Side-chain replacements in a nanobody against glyceraldehyde-3-phosphate dehydrogenase

The surface covered by the nanobody combined a helix, the loop following it, and a largely hydrophobic patch of strands edged by acidic residues. It belonged to a glyceraldehyde-3-phosphate dehydrogenase from Euryarchaeota, whose sequence here may represent a single domain.

Target sequence: MLSVGVNGYGTIGKRVADAVVAQPDMELVGVAKTRPNYEAERAVKNGYPLYAAIEERAEKFDAAGIELAGLVEELVDEADVMVDATPSGIGAENKSLYDEYDTPALYQGGEDADLVDTSFNAVSYTHL

Starting nanobody: EVQLVESGGGLVQAGGSLRLSCVASGITVSIQILAWYRQPPGNERDWVATIFKARLSYADSVKGRFTVSRDNAKNTLYLQMNSLEPEDTATYYCWDLLLMIWGQGTLVTVSS

Predicted structure:
Amino acid sequence: MLSVGVNGYGTIGKRVADAVVAQPDMELVGVAKTRPNYEAERAVKNGYPLYAAIEERAEKFDAAGIELAGLVEELVDEADVMVDATPSGIGAENKSLYDEYDTPALYQGGEDADLVDTSFNAVSYTHL
Amino acid sequence: EVQLVESGGGLVQAGGSLRLSCVASGITVSIQILAWYRQPPGNERDWVATIFKARLSYADSVKGRFTVSRDNAKNTLYLQMNSLEPEDTATYYCWDLLLMIWGQGTLVTVSS
């Protein structure tokens, strides 16, 4: 059983989380967001544990009525692998977080090869 | 452009063996979460096996008969299928979780 955490819950993050839940050999630990927006509400409504990516913003989730399972550090610590679906340019901060917990990570955001275990070129989806 | 291309399928008698290949292009396959699926005629796709780094998992129906491996220098995923049974007849697909892409598939037919 491979436990997977997803950092970011936009279009790509949602598709990855849904795919993990569909896998018989995988478990979704949860997803992380920085803001209590529509995407965060959507994750909770889908039954996915939600983690605050920025501790200082956790109160804003409570104020918006959005239930948190914890902070992103807890998600990273529990997961066997992180999928980083956050926007381009913030992967370096996220890589430092994942490295602190020795949690391997895969990146959708097109970060430099120096920042990731695996580098990606521009992505073209053909079927699913 | 990212592609997965399966090959190595064919007709084989029960008890036989085949080795399937999945060649990846447009990505460096060293730590990807990759899987094999199969679609029996008239049925849905079924999960067969997953590989992530040193972690391997197999569906109960193929444990002990199928082995997944990777050749990073050739950017290729393999499925070694031994002791084949007619119930293994299917189109076999490789799949990348992160990119959510499938290959075109390769047909395996196991005759009794």
């Amino acid at each position: 059983m491979l436990s997977v955490g997803v950092n970011g819950y936009g279009t790509i993050g949602k598709r990855v989380a849904d795919a993990v839940v569909a896998q018989p050999d995988m478990e979704l630990v949860g997803v992380a967001k920085t803001r209590p927006n529509y995407e965060a509400e959507r994750a909770v409504k889908n039954g996915y544990p939600l983690y605050a990516a920025i501790e200082e913003r956790a109160e804003k989730f409570d104020a918006a009525g959005i239930e948190l399972a914890g902070l992103v550090e807890e998600l990273v610590d529990e997961a066997d692998v992180m999928v980083d679906a956050t926007p381009s340019g913030i992967g370096a901060e996220n890589k430092s977080l994942y490295d602190e917990y020795d949690t391997p990570a895969l990146y959708q955001g097109g970060e430099d090869a120096d920042l990731v275990d695996t580098s990606f070129n521009a992505v073209s989806y053909t079927h699913l | 452009e990212v592609q997965l291309v399966e090959s190595g399928g064919g007709l084989v008698q029960a008890g036989g063996s085949l080795r399937l290949s999945c060649v990846a292009s447009g990505i460096t396959v060293s730590i990807q979460i990759l899987a094999w699926y199969r679609q029996p005629p008239g049925n849905e796709r079924d999960w067969v096996a997953t590989i992530f780094k040193a972690r391997l998992s197999y569906a109960d129906s193929v444990k002990g008969r199928f082995t997944v491996s990777r050749d990073n220098a050739k950017n290729t995923l393999y499925l070694q299928m031994n002791s084949l049974e007619p119930e293994d007849t299917a189109t076999y697909y490789c799949w990348d979780l992160l990119l959510m892409i499938w290959g075109q598939g390769t047909l395996v037919t196991v005759s009794s």

All structures and binding outcomes came from computation, and none was measured. Residues were numbered sequentially along each chain, without an antibody numbering scheme. Every replacement was in the nanobody, and each mutant was built on and compared with the reference, the best design up to that point.

1. Once Thr50 to His was introduced in CDR2, the nanobody became a weaker predicted binder. Threonine had hydrogen-bonded to the target's Asp25. Histidine kept that bond, added one to Gln23 and packed against both residues and Met26. However, the pose shifted and the binder's Ile33 left the target's Val81, suggesting that the ring was too bulky. The reference was unchanged.

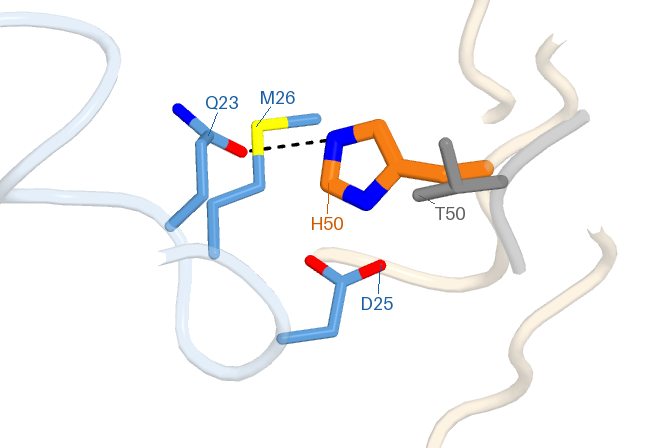
Thr50 to His near target Gln23, Asp25 and Met26, with the old side chain gray, the new one orange and target residues blue. Here and below, any dashes link polar atoms that lie close in one sampled model; the description keeps to bonds found in a majority of the models.

2. Met100 to Leu, in CDR3, had a favorable predicted effect on binding. Methionine had rested on Arg15 and Ala19 of the target helix, whereas leucine, in a shifted pose, touched only Arg15. The contacts did not explain the gain. This mutant became the reference.

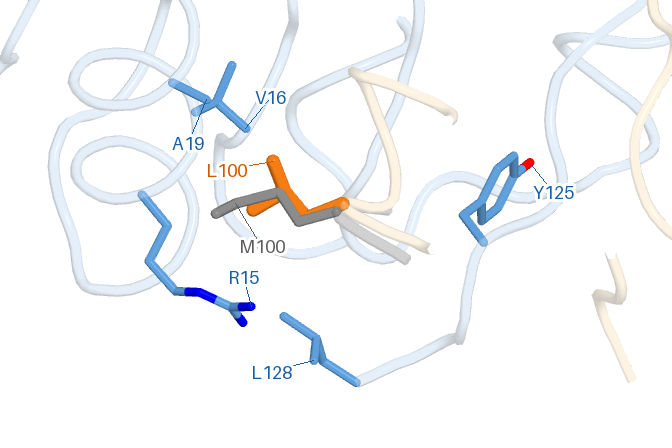
Met100 to Leu with target Arg15, Val16, Ala19, Tyr125 and Leu128.

3. Ser30 to Gln, in CDR1, together with Thr50 to His was expected to weaken binding greatly. Neither residue at position 30 made steady contact. His50 lay against the target's Leu2 and Asp25 without threonine's hydrogen bond, and framework Trp47 slid off the target's Pro24. Crowding at position 50 was again plausible, and neither replacement was kept.

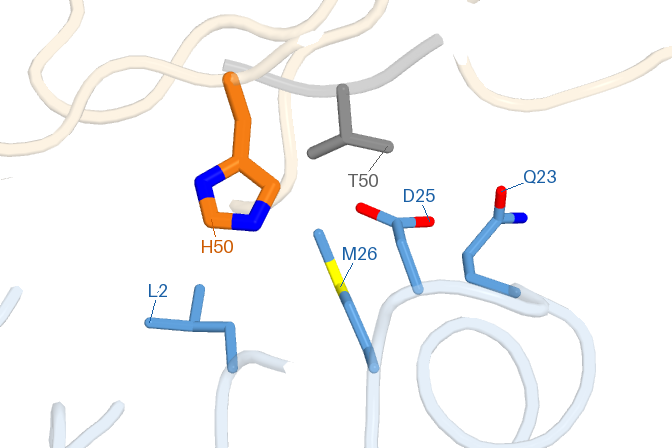
Thr50 to His with target Leu2, Gln23, Asp25 and Met26.

4. The next mutant paired Ile27 to Glu, in CDR1, with Leu98 to Gln, in CDR3. It hurt predicted binding badly. Position 27 had no steady contact before or after. Leu98 had packed against the target's Leu106, Tyr107 and Gln108, while glutamine retained only Leu106 and the backbone hydrogen bond to Gln108. A long polar side chain may have suited this patch poorly, but its effect was not isolated. Both were discarded.

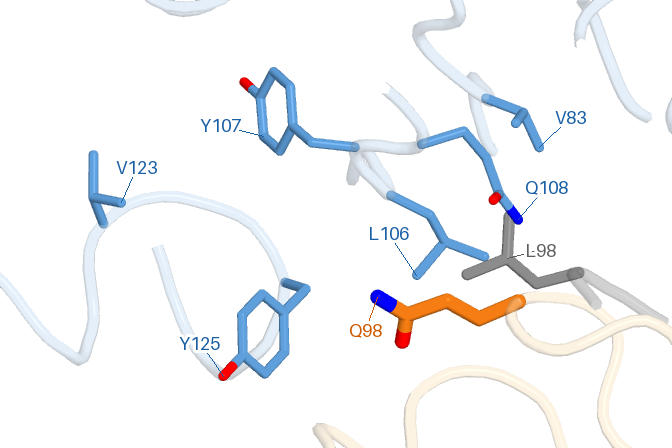
Leu98 to Gln with target Val83, Leu106, Tyr107 and Gln108.

5. With Leu98 to Ser, the nanobody became a tighter binder in the model. Serine gave up packing on the target's Tyr107 and Gln108 but sat against Val83 and Leu106, and the backbone bond to Gln108 survived. As the pose shifted, the binder's Thr50, Lys53 and Leu100 gained contacts with Gln23, Pro104 and Val16, respectively. The smaller residue seemed to let the whole interface settle, and the mutant became the reference.

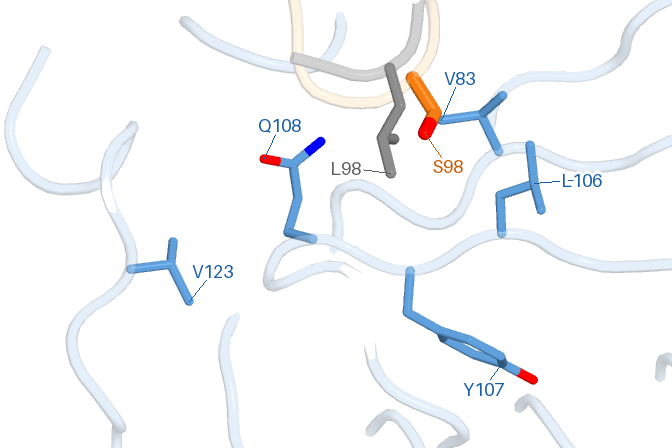
Leu98 to Ser with target Val83, Leu106, Tyr107 and Gln108.

6. For Lys53 to Arg, in CDR2, combined with Leu99 to Lys, in CDR3, the computed effect was favorable. Arginine packed on the target's Pro104 as lysine had. Leu99 had leaned on the target's Gln108 and Gly109; Lys99 instead hydrogen-bonded to the backbone of Tyr107 and Gln108. Its own backbone also bonded to Gln108, a link that Ser98 lost. Lysine's amine suits backbone carbonyls, although neither replacement could be credited alone. Both entered the reference.

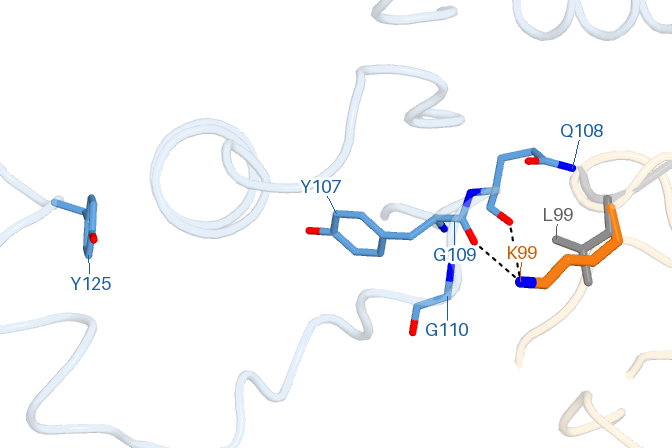
Leu99 to Lys with target Tyr107, Gln108, Gly109 and Gly110.

7. Arg55 to Gln, in CDR2, plus Leu97 to Asn, in CDR3, was expected to weaken binding severely. No reliable pose emerged, so new contacts could not be assigned. Arg55 had touched the target's Leu2 and formed a salt bridge with Asp80, and Leu97 had packed against Val20 and Met26. Asparagine would be a poor partner for that hydrophobic pair, but the replacements were not separated. The reference stood.

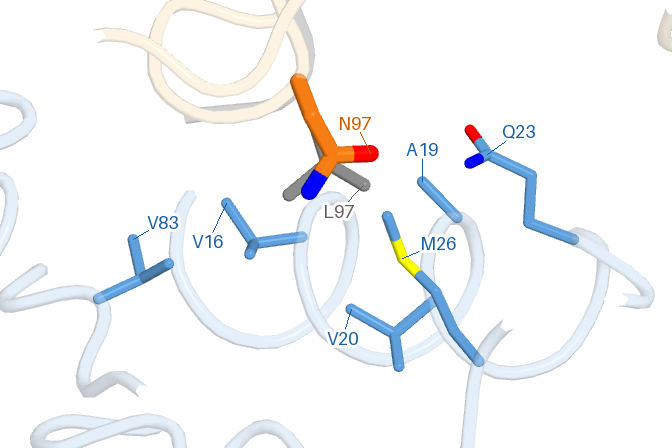
Leu97 to Asn, laid onto the earlier design's pose, with target Val16, Val20, Met26 and Val83.

8. Thr50 to Arg came next, and it hurt predicted binding considerably. Arginine formed a salt bridge with the target's Asp25 and reached Leu2 and Met26, but threonine's hydrogen bond to Gln23 vanished. The pose moved, costing the binder's Tyr37 and Trp47 their packing on Gln23, and Ser57 its bond to Asp25. As with histidine, bulk apparently outweighed the new contacts, and threonine stayed.

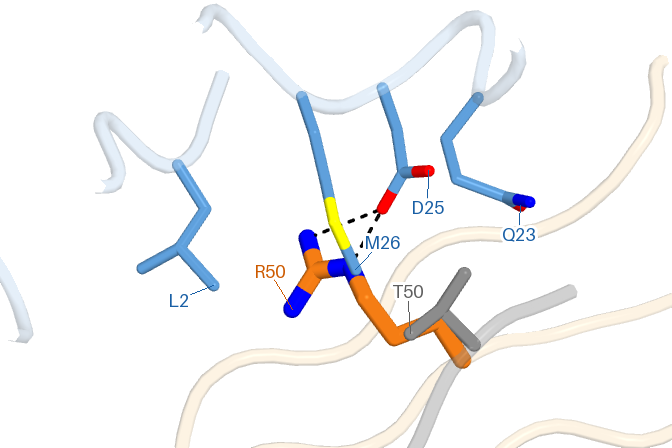
Thr50 to Arg with target Leu2, Gln23, Asp25 and Met26.

9. After Arg53 to Pro, the nanobody was a much weaker predicted binder. Arginine had lain against the target's Pro104, whereas proline made no steady contact. It probably lacked the reach and may also have constrained the CDR2 backbone. Arginine was retained.

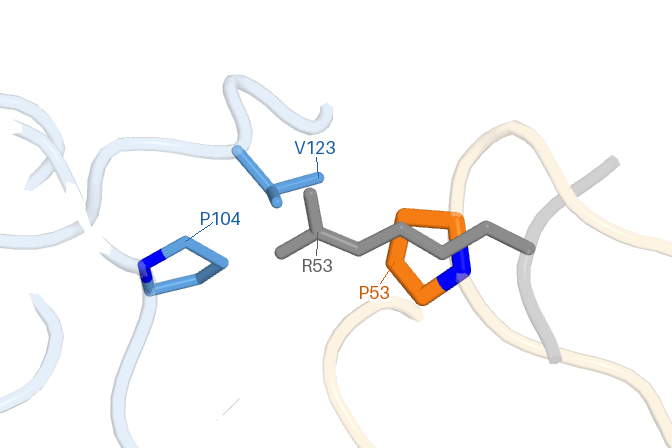
Arg53 to Pro with target Pro104 and Val123.

10. The modelled effect of Leu100 to Arg was strongly unfavorable. Arginine packed on the target's Arg15 and Val16 just as leucine had, but brought a positive charge near Arg15. Repulsion may have driven the accompanying shift, in which the binder's Trp47 and Thr50 lost contact with Gln23. The mutant was dropped.

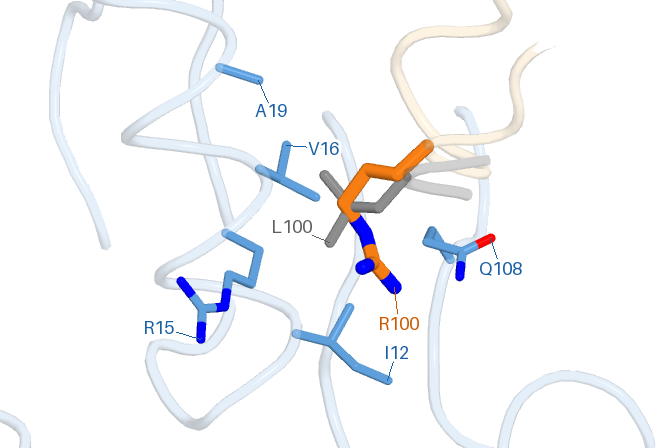
Leu100 to Arg with target Ile12, Arg15, Val16 and Ala19.

11. Ile31 to Val, in CDR1, with Leu100 to Val was expected to weaken binding. Either residue at position 31 only grazed the target's Leu106. Val100 kept Arg15 and Val16, and added Ala19 and a backbone bond to Arg15, yet the binder's Trp47 and Thr50 lost Gln23. The shorter side chain may have drawn the nanobody out of position, though Val31 could have contributed. Neither was kept.

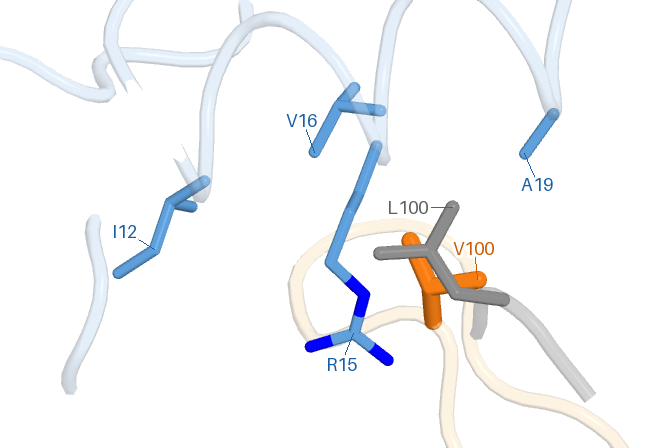
Leu100 to Val with target Ile12, Arg15, Val16 and Ala19.

12. Two aromatics entered CDR3 through Ser98 to Trp and Leu100 to Phe. They hurt computed binding substantially. Tryptophan extended beyond serine's partners, the target's Val83 and Leu106, to Ile12, Val16, Tyr107 and Gln108, while phenylalanine kept Arg15 but lost Val16. The binder's Ile33 and Arg53 left Val81 and Pro104, as though the added bulk had levered them away. The reference remained.

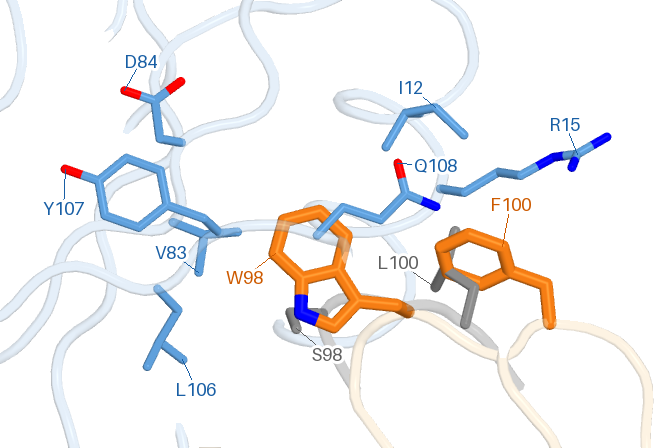
Ser98 to Trp and Leu100 to Phe, with the old binder laid onto the new pose, near target Ile12, Arg15, Val83 and Leu106.

13. Once Ser57 to Arg was made in CDR2, predicted binding became weaker. Serine had hydrogen-bonded to the target's Asp25; arginine merely packed against it, with no salt bridge. The binder's Trp47 and Thr50 also lost Gln23. A short hydroxyl side chain appeared better placed than a long cation, and serine stayed.

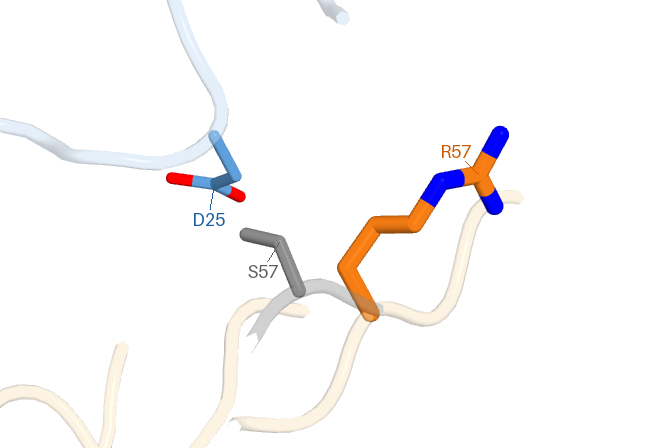
Ser57 to Arg with target Asp25.

14. Leu97 to Glu had a highly unfavorable predicted effect. The nanobody adopted a different pose, in which glutamate abandoned the target's Val20 and Met26, packed on Leu106 and Val123, and bonded to the backbone of Tyr107 and Val123. The original hydrophobic site presumably could not accommodate a charge. Leucine was retained.

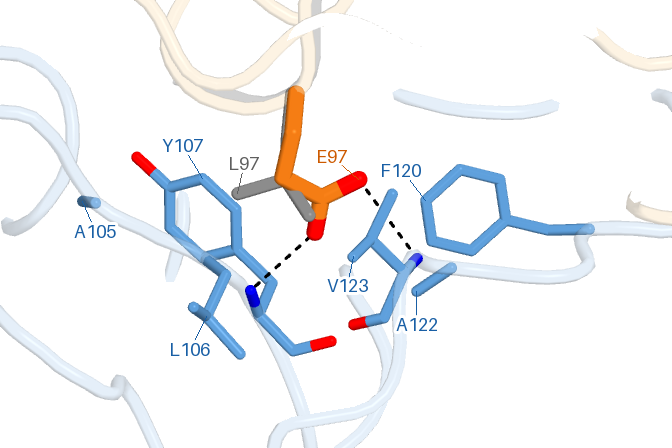
Leu97 to Glu, with the old binder laid onto the new pose, near target Leu106, Tyr107 and Val123.

15. Leu100 to Ala was expected to weaken binding markedly. Alanine kept the target's Arg15 and gained a backbone bond to it, but lost Val16. In the shifted pose, the binder's Ser98 left Val83 and Thr50 lost its bond to Gln23. A methyl group seemed too small to fill leucine's place, and the mutant was set aside.

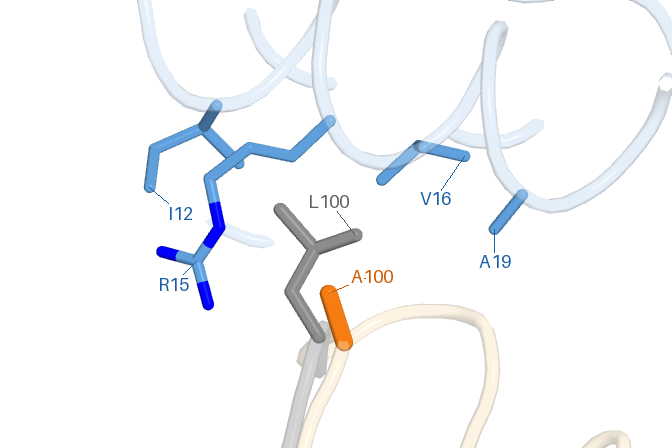
Leu100 to Ala with target Ile12, Arg15, Val16 and Ala19.

16. Phe52 to Ser and Arg55 to Glu were combined in CDR2. The pair hurt predicted binding severely. Phenylalanine had spanned the target's Leu2, Val81 and Pro104, whereas serine only brushed Leu2. Glu55 bonded to the backbone of the target's Met1 but replaced the Asp80 salt bridge with neighboring like charges. Lost packing and repulsion were both plausible causes, and neither replacement was kept.

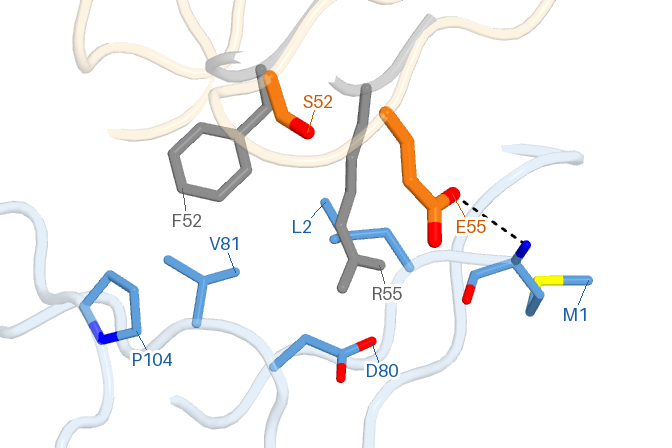
Phe52 to Ser and Arg55 to Glu with target Met1, Leu2, Asp80, Val81 and Pro104.

17. With Ser98 to Ala, the nanobody was predicted to bind about as tightly as before. Alanine touched the same target residues, Val83 and Leu106, implying that small size mattered more here than the hydroxyl. The reference kept serine.

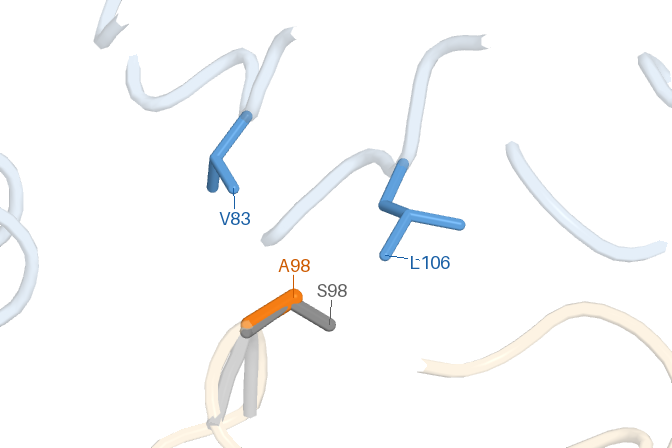
Ser98 to Ala with target Val83 and Leu106.

18. For Phe52 to Leu, the computed effect was strongly unfavorable. Leucine held the target's Leu2 and Val81 but missed Pro104, which the binder's Arg53 also lost. Hydrophobic character alone appeared insufficient without the ring's breadth, and phenylalanine stayed.

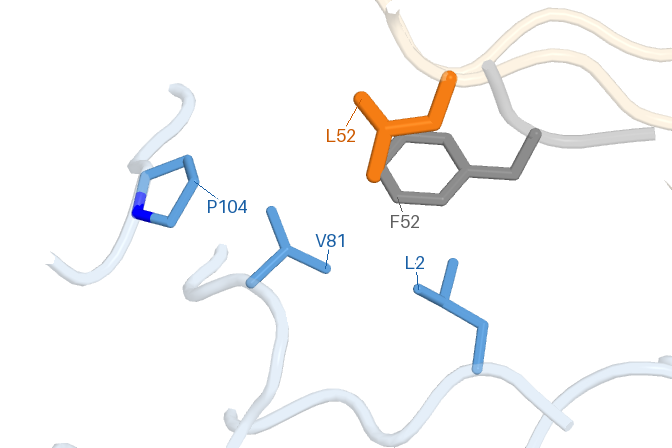
Phe52 to Leu with target Leu2, Val81 and Pro104.

19. Arg55 to Thr was expected to leave binding essentially as it was. Threonine made no steady contact, giving up both the target's Leu2 and the Asp80 salt bridge. That bridge therefore seemed dispensable, which pointed to Asn97 and Ser52 as likelier culprits in mutants 7 and 16. The reference was unchanged.

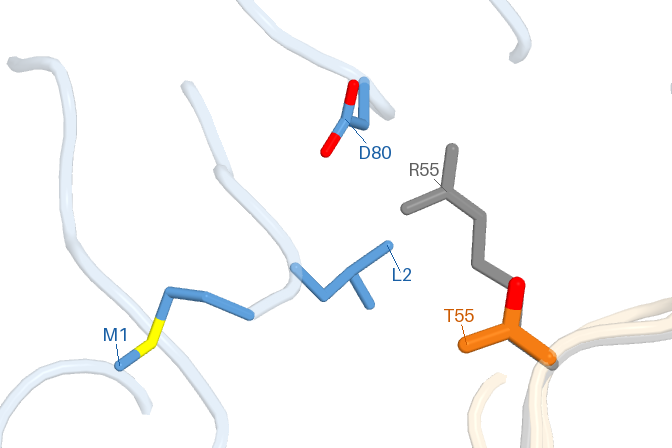
Arg55 to Thr with target Met1, Leu2 and Asp80.

The best design overall was mutant 6, carrying Lys53 to Arg, Leu98 to Ser, Leu99 to Lys and Met100 to Leu. It was predicted to bind far better than the starting nanobody, with a confidently modelled interface.

Final nanobody: EVQLVESGGGLVQAGGSLRLSCVASGITVSIQILAWYRQPPGNERDWVATIFRARLSYADSVKGRFTVSRDNAKNTLYLQMNSLEPEDTATYYCWDLSKLIWGQGTLVTVSS

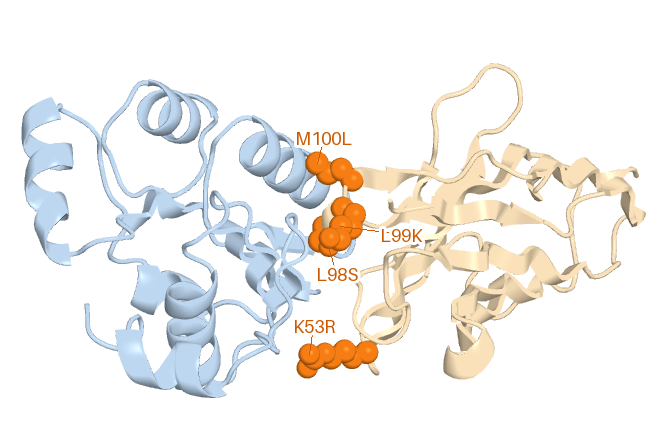
The whole final complex, with the target pale blue, the nanobody pale orange and side chains that differ from the start as orange spheres.

Against this target, the predictions favored hydrophobic side chains of closely matched size: the binder's Phe52 across Leu2, Val81 and Pro104, its Leu97 against Val20 and Met26, and its Leu100 on Arg15 and Val16. Position 98 did best with serine or alanine beside the target's Val83 and Leu106. Around the target's Gln23 and Asp25, they favored the short hydroxyl side chains of Thr50 and Ser57, alongside framework Tyr37 and Trp47. Arg53 on the target's Pro104 and Lys99 at the backbone of Tyr107 and Gln108 were favored as a pair, while position 55 tolerated losing its salt bridge.

The predictions argued against bulk at binder positions 50, 57 and probably 98, smaller residues at 52 and 100, proline at 53, negative charge at 97 and positive charge at 100. They generally did not reward extra contacts at one position when these displaced the rest of the interface.